# Fitting an antibody Fv to 2-aminomuconate deaminase

The surface covered by the antibody on 2-aminomuconate deaminase, from Mycobacteriaceae, had three main parts. A helix displayed lysines beside a leucine, one loop combined acidic residues with proline and phenylalanines, and a second loop presented another proline near glutamates.

Target sequence: MTISYSSPEVGYLDQTAFKKLGFTQNVWAGDTLYLSGIAPFTGGDPEFVVEGIGSMKEQAAFILDILLKLLEAEGLTYSNLVALTVYVTSSEEFFGVAPLLVEAFGDRAPTQTLVGVSELAHPEQRIEITAIAVRG

Starting Fv: VH: QVQLQESGPGLVKPSQTLSLTCSFSGFSGPLSSVGVGWIRQPSGKGLEWLAHILWKDEINYNPSLKSRLTISKDTSKNQVSLKITSVTAADTAVYFCARIVSIMQVLLSWGQGTLVTVSS VL: DIQMTQSTSSLSASVGDRVTITCRASQSAGKQVNWYQQKPGKAVKLLIYWADDLHSGVPSRFSGSGSGTDYTLTISSLQQEDFATYFCQQDYDNQRTFGQGTKLEIK

A model of the two together, with the target as the first chain:
Amino acid sequence: MTISYSSPEVGYLDQTAFKKLGFTQNVWAGDTLYLSGIAPFTGGDPEFVVEGIGSMKEQAAFILDILLKLLEAEGLTYSNLVALTVYVTSSEEFFGVAPLLVEAFGDRAPTQTLVGVSELAHPEQRIEITAIAVRG
Amino acid sequence: QVQLQESGPGLVKPSQTLSLTCSFSGFSGPLSSVGVGWIRQPSGKGLEWLAHILWKDEINYNPSLKSRLTISKDTSKNQVSLKITSVTAADTAVYFCARIVSIMQVLLSWGQGTLVTVSS
Amino acid sequence: DIQMTQSTSSLSASVGDRVTITCRASQSAGKQVNWYQQKPGKAVKLLIYWADDLHSGVPSRFSGSGSGTDYTLTISSLQQEDFATYFCQQDYDNQRTFGQGTKLEIK
């Protein structure tokens, strides 16, 4: 089984962030793609800038856009997604976000787990999404 | 861009309490999401870390000075304050505040410093 | 807590020289060592963070290296504006201890 690593430049984090925090954005194991959790940030050299401060919906829209770009860098689309885990600081606020996921995925939605957490990496962050995709 | 400015009394008598304020301008987010540290430098000497207050009001003090230090945040005024009780001549220094960025927690933006002299 | 030592308090050099400033931690600092530049009348400036990453806008003649207990700041070709005092600082152990500083002076 071949394992390959990449952190594509798609308008997300600076390459120094991946190096310093010790993670890779995209990892293939055979035909399965594992994506690191996507946060609503840009930058990380050293300052992380939160996109959509005050709005989980805007943060989710940014995350979905980055997710698509990361998939496209691997020749995939949303339809290759098989699993998402969604971490939020408010499950109630997430109900206003769910329609974005419905529109993005349609009738090919991946599995989804919603987890409410007390905090995420940045004090203004309200949501993070991790994903698994397969080649198809 | 974020600008920090220290404000202090200039001159303080021994045994009194030194009060310092760090004010912010050019900041677009809430102060609740900003970390702030205080550093001092006696004349001709190095930098000494004093305290920080992070987002969620997480506080850490230099252990050698902890019993005399109090740091606090006033979000309504966009200010962070440091108090040092029972001052002596050893507390004479230039005092700096600096912005601590999230996650990597480096001291990214520093004020120009304010001189405090402890003298009778 | 982790103590930082800069054994050289002042260093004389000429424009164009390669300069190396060293910093030793009392125990491993996990590469969480930052370098700052201080000039009189100016705000302190971040140069290098986490041992070897150049902060945006800092000239490429500055570089950092090190791991464990031993860290260096290098200026590959000294310029007139580089005469300043340089501090290392760790943030690995919840304290933010600084080295004593190294003053770089024109020869």

All structures and outcomes here are computed predictions that have not been checked by experiment. Residues are numbered sequentially along each chain.

At the start, heavy-chain Ile103 lay against target Leu21, Phe41, Phe48 and Ala121. Heavy-chain Arg99 and Lys56 formed salt bridges with target Glu47 and Glu119, respectively, while light-chain Asp52 and Asp53 paired with target Lys19 and Lys20. Each mutant was built on and compared with the current lead, initially this Fv.

## The acidic loops and the periphery

Serine in place of heavy-chain Pro30, with threonine in place of heavy-chain Val101, left predicted binding about the same. Ser30 only grazed target Glu124, where proline had rested, while threonine, similar in shape to valine, kept the contact with target Glu47. Neither replacement was retained.

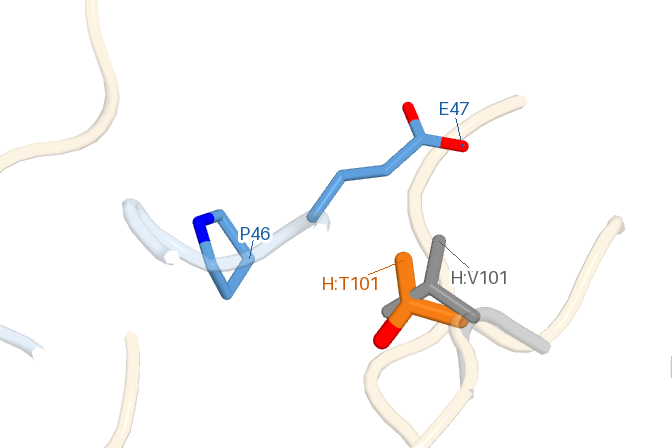
Threonine (orange) in place of heavy-chain Val101 (gray), with target Pro46 and Glu47 (blue). Each close-up shows one of several predicted models, with close polar atoms joined by dashes; the discussion ignores those that don't recur across predictions.

Arginine in place of heavy-chain Ser33, with phenylalanine in place of light-chain Asp52, gave a large predicted loss and was discarded. Serine had fitted against target Pro123 and Glu124, and aspartate had paired with target Lys19 and Lys20. The mutant could not be placed reliably, so crowding and lost charge pairing were only possible explanations.

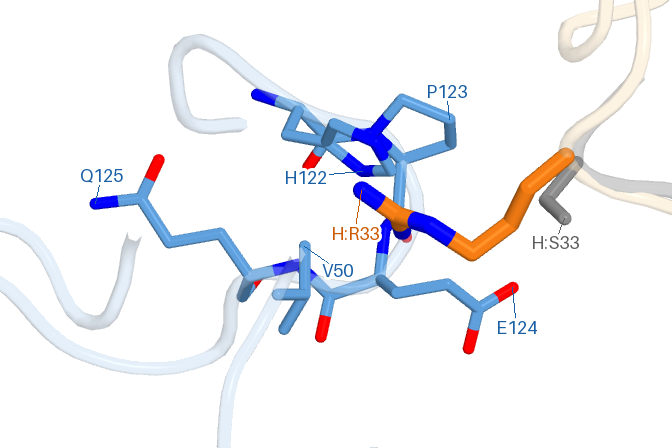
Arginine in place of heavy-chain Ser33, overlaid on the earlier design's pose near target His122, Pro123 and Glu124.

Glycine in place of light-chain Lys31 was computed to be favorable, and this mutant became the current lead. Neither residue made lasting contact with the target, so the contacts did not explain the gain.

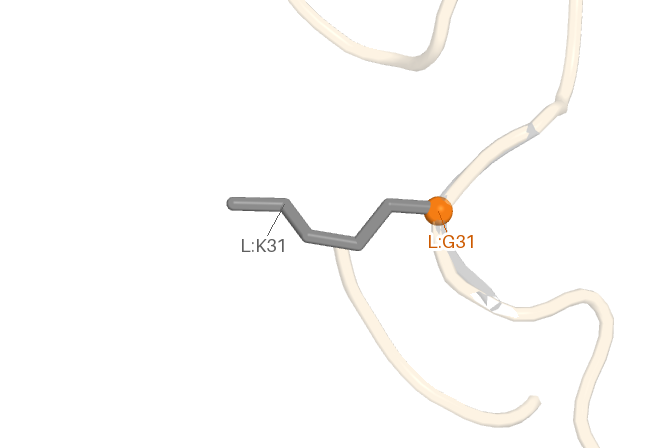
Glycine in place of light-chain Lys31, with no target residue near enough to show.

## The tip of CDR-H3

The mutant with serine in place of heavy-chain Pro30 and valine in place of heavy-chain Ser102 was predicted to bind more tightly. Ser102 had only brushed the target, whereas valine settled against target His122 and Pro123. Ser30 again barely reached target Glu124, and heavy-chain Met104 lost contact with target Lys20. Valine's nonpolar branches plausibly suited the target's rings, although that replacement was not tested alone. Both were carried forward.

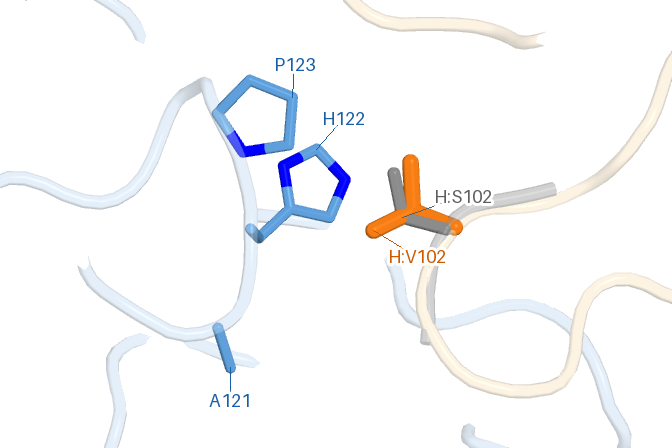
Valine in place of heavy-chain Ser102, beside target Ala121, His122 and Pro123.

Phenylalanine in place of heavy-chain Met104, with serine in place of light-chain Asp53, produced a predicted gain, and both were kept. The ring preserved methionine's contacts with target Leu21, Pro46 and Phe48 and also reached Lys20 and Gly44. Light-chain Tyr49 and His55 newly met target Thr16 and Pro46, respectively. However, salt bridges from light-chain residues 53 and 52 to target Lys20 and Lys19, respectively, disappeared, and heavy-chain Ile103 left target Ala121. Broader packing may have outweighed these losses.

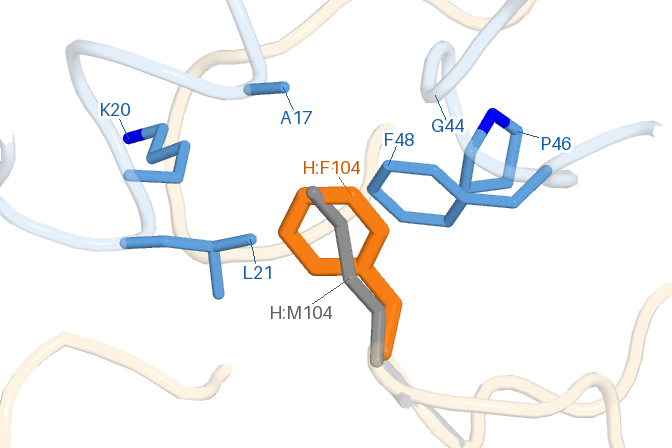
Phenylalanine in place of heavy-chain Met104, among target Lys20, Leu21, Gly44, Pro46 and Phe48.

## The flanks: CDR-H1, CDR-H2 and CDR-L2

With leucine in place of heavy-chain Trp55 and histidine in place of heavy-chain Lys56, the Fv underperformed in silico, and the current lead stood. Leucine still touched target Pro123, but histidine offered target Glu119 a hydrogen bond instead of a salt bridge. Either the loss of positive charge or the smaller surface at position 55 could have been responsible.

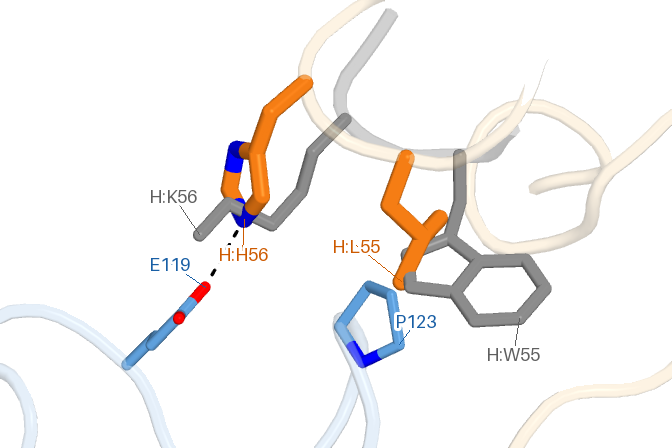
Histidine in place of heavy-chain Lys56 and leucine in place of heavy-chain Trp55, near target Glu119 and Pro123.

A mutant carrying asparagine in place of heavy-chain Ser33 and tryptophan in place of light-chain Asp52 was predicted to bind more weakly and was set aside. Asparagine added a hydrogen bond to target Glu124 and contact with Pro123. Tryptophan lay along target Lys19 and Lys20 but could not keep the salt bridge to Lys20, and heavy-chain Phe104 lost target Gly44. The new contacts perhaps failed to repay the lost charge pair.

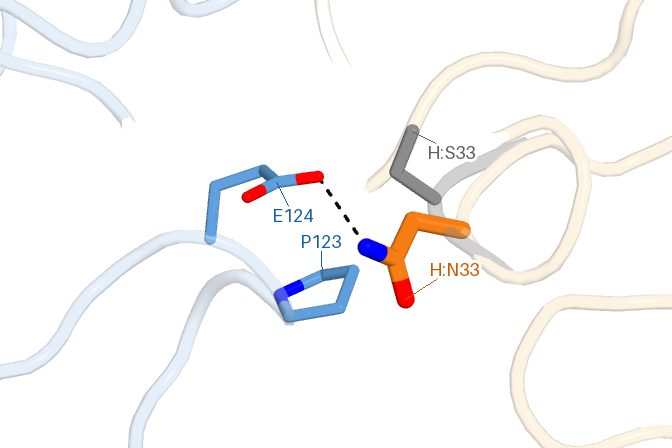
Asparagine in place of heavy-chain Ser33, beside target Pro123 and Glu124.

Arginine in place of both heavy-chain Ser33 and light-chain Tyr49 was computed to be strongly unfavorable and was not retained. The arginines formed salt bridges with target Glu124 and Asp45, respectively, the latter replacing tyrosine's hydrogen bond. Although some packing was gained elsewhere, target Leu21 lost heavy-chain Ile103 and light-chain Trp50, and target Pro46 lost heavy-chain Leu108. Accommodating the long side chains may have disturbed the nonpolar center.

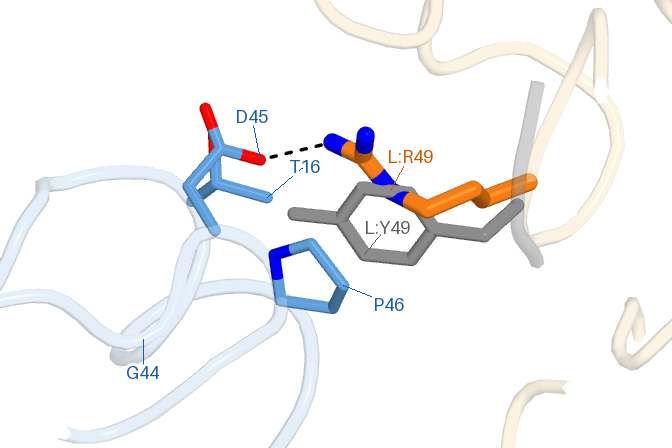
Arginine in place of light-chain Tyr49, near target Thr16, Asp45 and Pro46.

Glutamate in place of heavy-chain Gly35, histidine in place of heavy-chain Trp55 and valine in place of light-chain His55 were together computed to be roughly neutral, and none was kept. Position 35 made no steady target contact before or after. The new histidine and valine maintained contact with target Pro123 and Pro46, respectively, and heavy-chain Ser30 gained a backbone hydrogen bond to target Glu124.

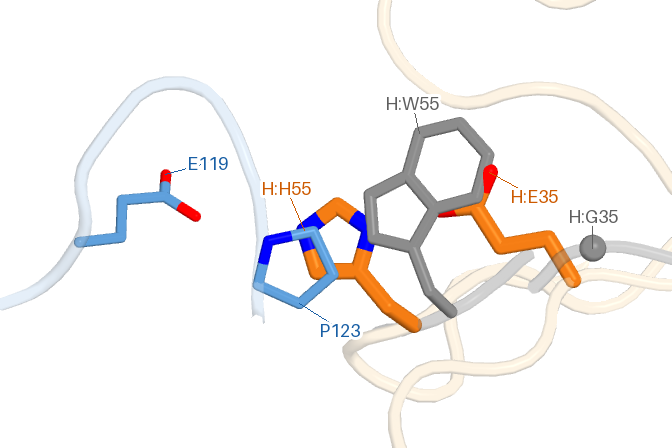
Histidine in place of heavy-chain Trp55 and glutamate in place of heavy-chain Gly35, with target Glu119 and Pro123.

Tyrosine in place of both heavy-chain Ser33 and light-chain Asp52 brought a large predicted loss, leaving the current lead unchanged. Tyr33 reached target Pro123 as well as Glu124, while Tyr52 exchanged the salt bridge to target Lys20 for packing against both helix lysines. Light-chain Tyr49 and Trp50 lost target Thr16 and Leu21, respectively, suggesting a poorer fit along the helix.

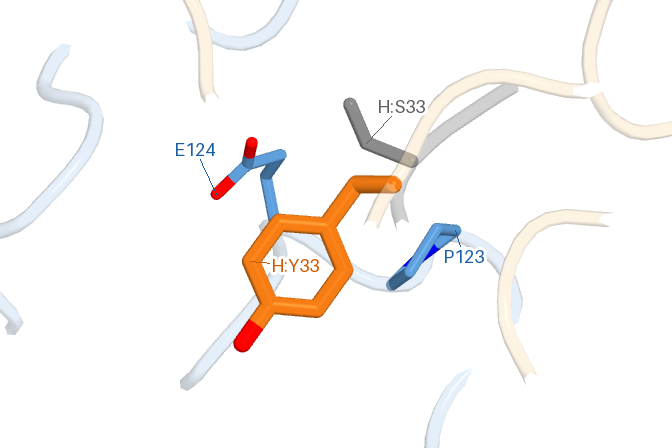
Tyrosine in place of heavy-chain Ser33, beside target Pro123 and Glu124.

Another mutant combined phenylalanine, tyrosine and serine in place of heavy-chain Ser33, Trp55 and Lys56, respectively, with glutamate in place of light-chain Trp50. It greatly underperformed in silico and was dropped. Both new rings touched target Pro123, but Ser56 lost the pairing with target Glu119. Glu50 kept a backbone hydrogen bond to target Lys20 while giving up Leu21. Target Asp45 traded its hydrogen bond with light-chain Tyr49 for a backbone one with light-chain Ser56. No single cause could be separated.

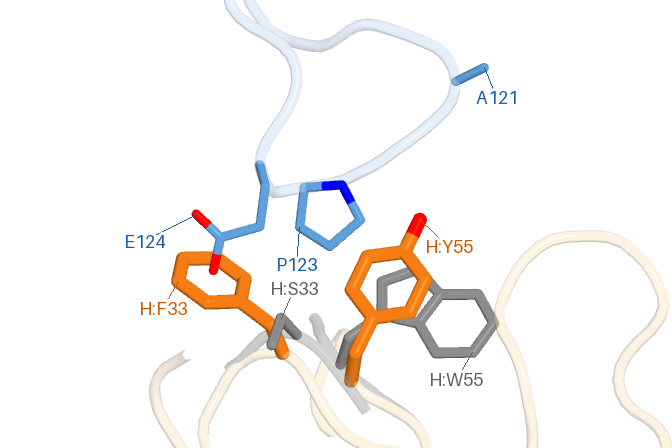
Phenylalanine in place of heavy-chain Ser33 and tyrosine in place of heavy-chain Trp55, near target Ala121, Pro123 and Glu124.

## Around target Pro46 and Pro123

Threonine in place of heavy-chain Ser30, isoleucine in place of heavy-chain Val101 and valine in place of light-chain His55 yielded a predicted gain, and all were kept. Isoleucine retained target Glu47 and extended to Pro46, which Val55 also touched, as histidine had. Position 30 had no stable target contact in either form. Fuller nonpolar coverage of the proline was a plausible explanation.

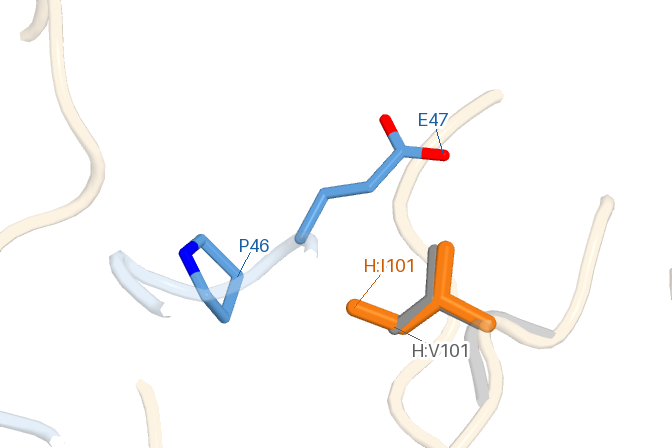
Isoleucine in place of heavy-chain Val101, beside target Pro46 and Glu47.

Alanine and phenylalanine in place of heavy-chain Trp55 and Ile103 were combined with glutamine and tryptophan in place of light-chain Trp50 and Val55, respectively. This mutant was predicted to bind far more weakly and was discarded. Alanine scarcely reached target Pro123, and Phe103 gained target Phe41 and Ala121 but lost Leu21. Gln50 still held target Lys20. The new tryptophan covered target Asp45 and Pro46, while heavy-chain Val106 and Leu108 lost that proline. Redistributing so much bulk may have spoiled the fit.

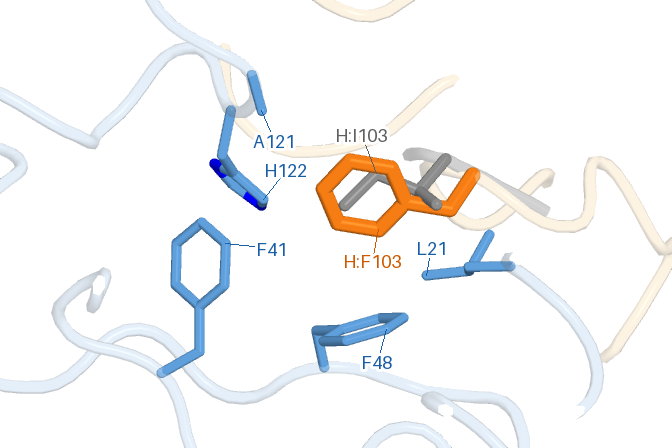
Phenylalanine in place of heavy-chain Ile103, among target Leu21, Phe41, Phe48 and Ala121.

A heavy-chain mutant with proline in place of both Ser28 and Leu31, histidine in place of Trp55 and leucine in place of Val106 outperformed the current lead in silico and succeeded it. Pro28 rested on target Ile53, which serine had only grazed, while position 31 still made no lasting contact. His55 and Leu106 preserved contacts with target Pro123 and Pro46, respectively. Heavy-chain Thr30 gained hydrogen bonds to target Glu124, although light-chain Tyr49 lost its bond to target Asp45. The prolines may have shaped CDR-H1 favorably, but their effect was not isolated.

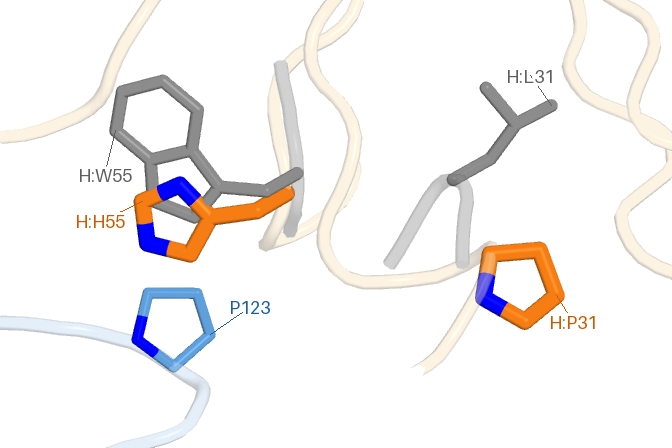
Histidine in place of heavy-chain Trp55 and proline in place of heavy-chain Leu31, with target Pro123.

## The whole interface

That mutant was the best overall and was predicted to bind far more tightly than the starting Fv, through a confidently modelled interface.

Final Fv: VH: QVQLQESGPGLVKPSQTLSLTCSFSGFPGTPSSVGVGWIRQPSGKGLEWLAHILHKDEINYNPSLKSRLTISKDTSKNQVSLKITSVTAADTAVYFCARIIVIFQLLLSWGQGTLVTVSS VL: DIQMTQSTSSLSASVGDRVTITCRASQSAGGQVNWYQQKPGKAVKLLIYWADSLVSGVPSRFSGSGSGTDYTLTISSLQQEDFATYFCQQDYDNQRTFGQGTKLEIK

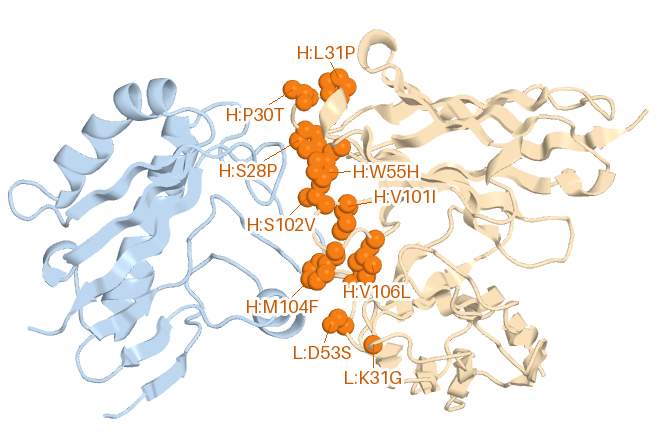
The final complex, with the target pale blue, the binder pale orange and side chains that differ from the start as orange spheres.

The predictions favored a nonpolar CDR-H3, with heavy-chain Ile101, Val102, Ile103, Phe104 and Leu106 together covering target Leu21, Phe41, Pro46, Phe48 and Pro123. Around it, they favored aromatic light-chain Tyr49 and Trp50, a ring at heavy-chain position 55, and a CDR-H1 offering proline to target Ile53 and small hydroxyl side chains to Glu124. Complementary charges persisted at heavy-chain Lys56 and Arg99 and light-chain Asp52, facing target Glu119, Glu47 and Lys20, although Arg99 was never varied.

The predictions disfavored mutants that enlarged heavy-chain Ser33, removed heavy-chain Lys56, made light-chain Asp52 aromatic or put polar side chains at light-chain positions 49 and 50. These replacements always came with others, so their individual costs remained uncertain. New salt bridges or hydrogen bonds were no assurance of a predicted gain when existing packing was lost.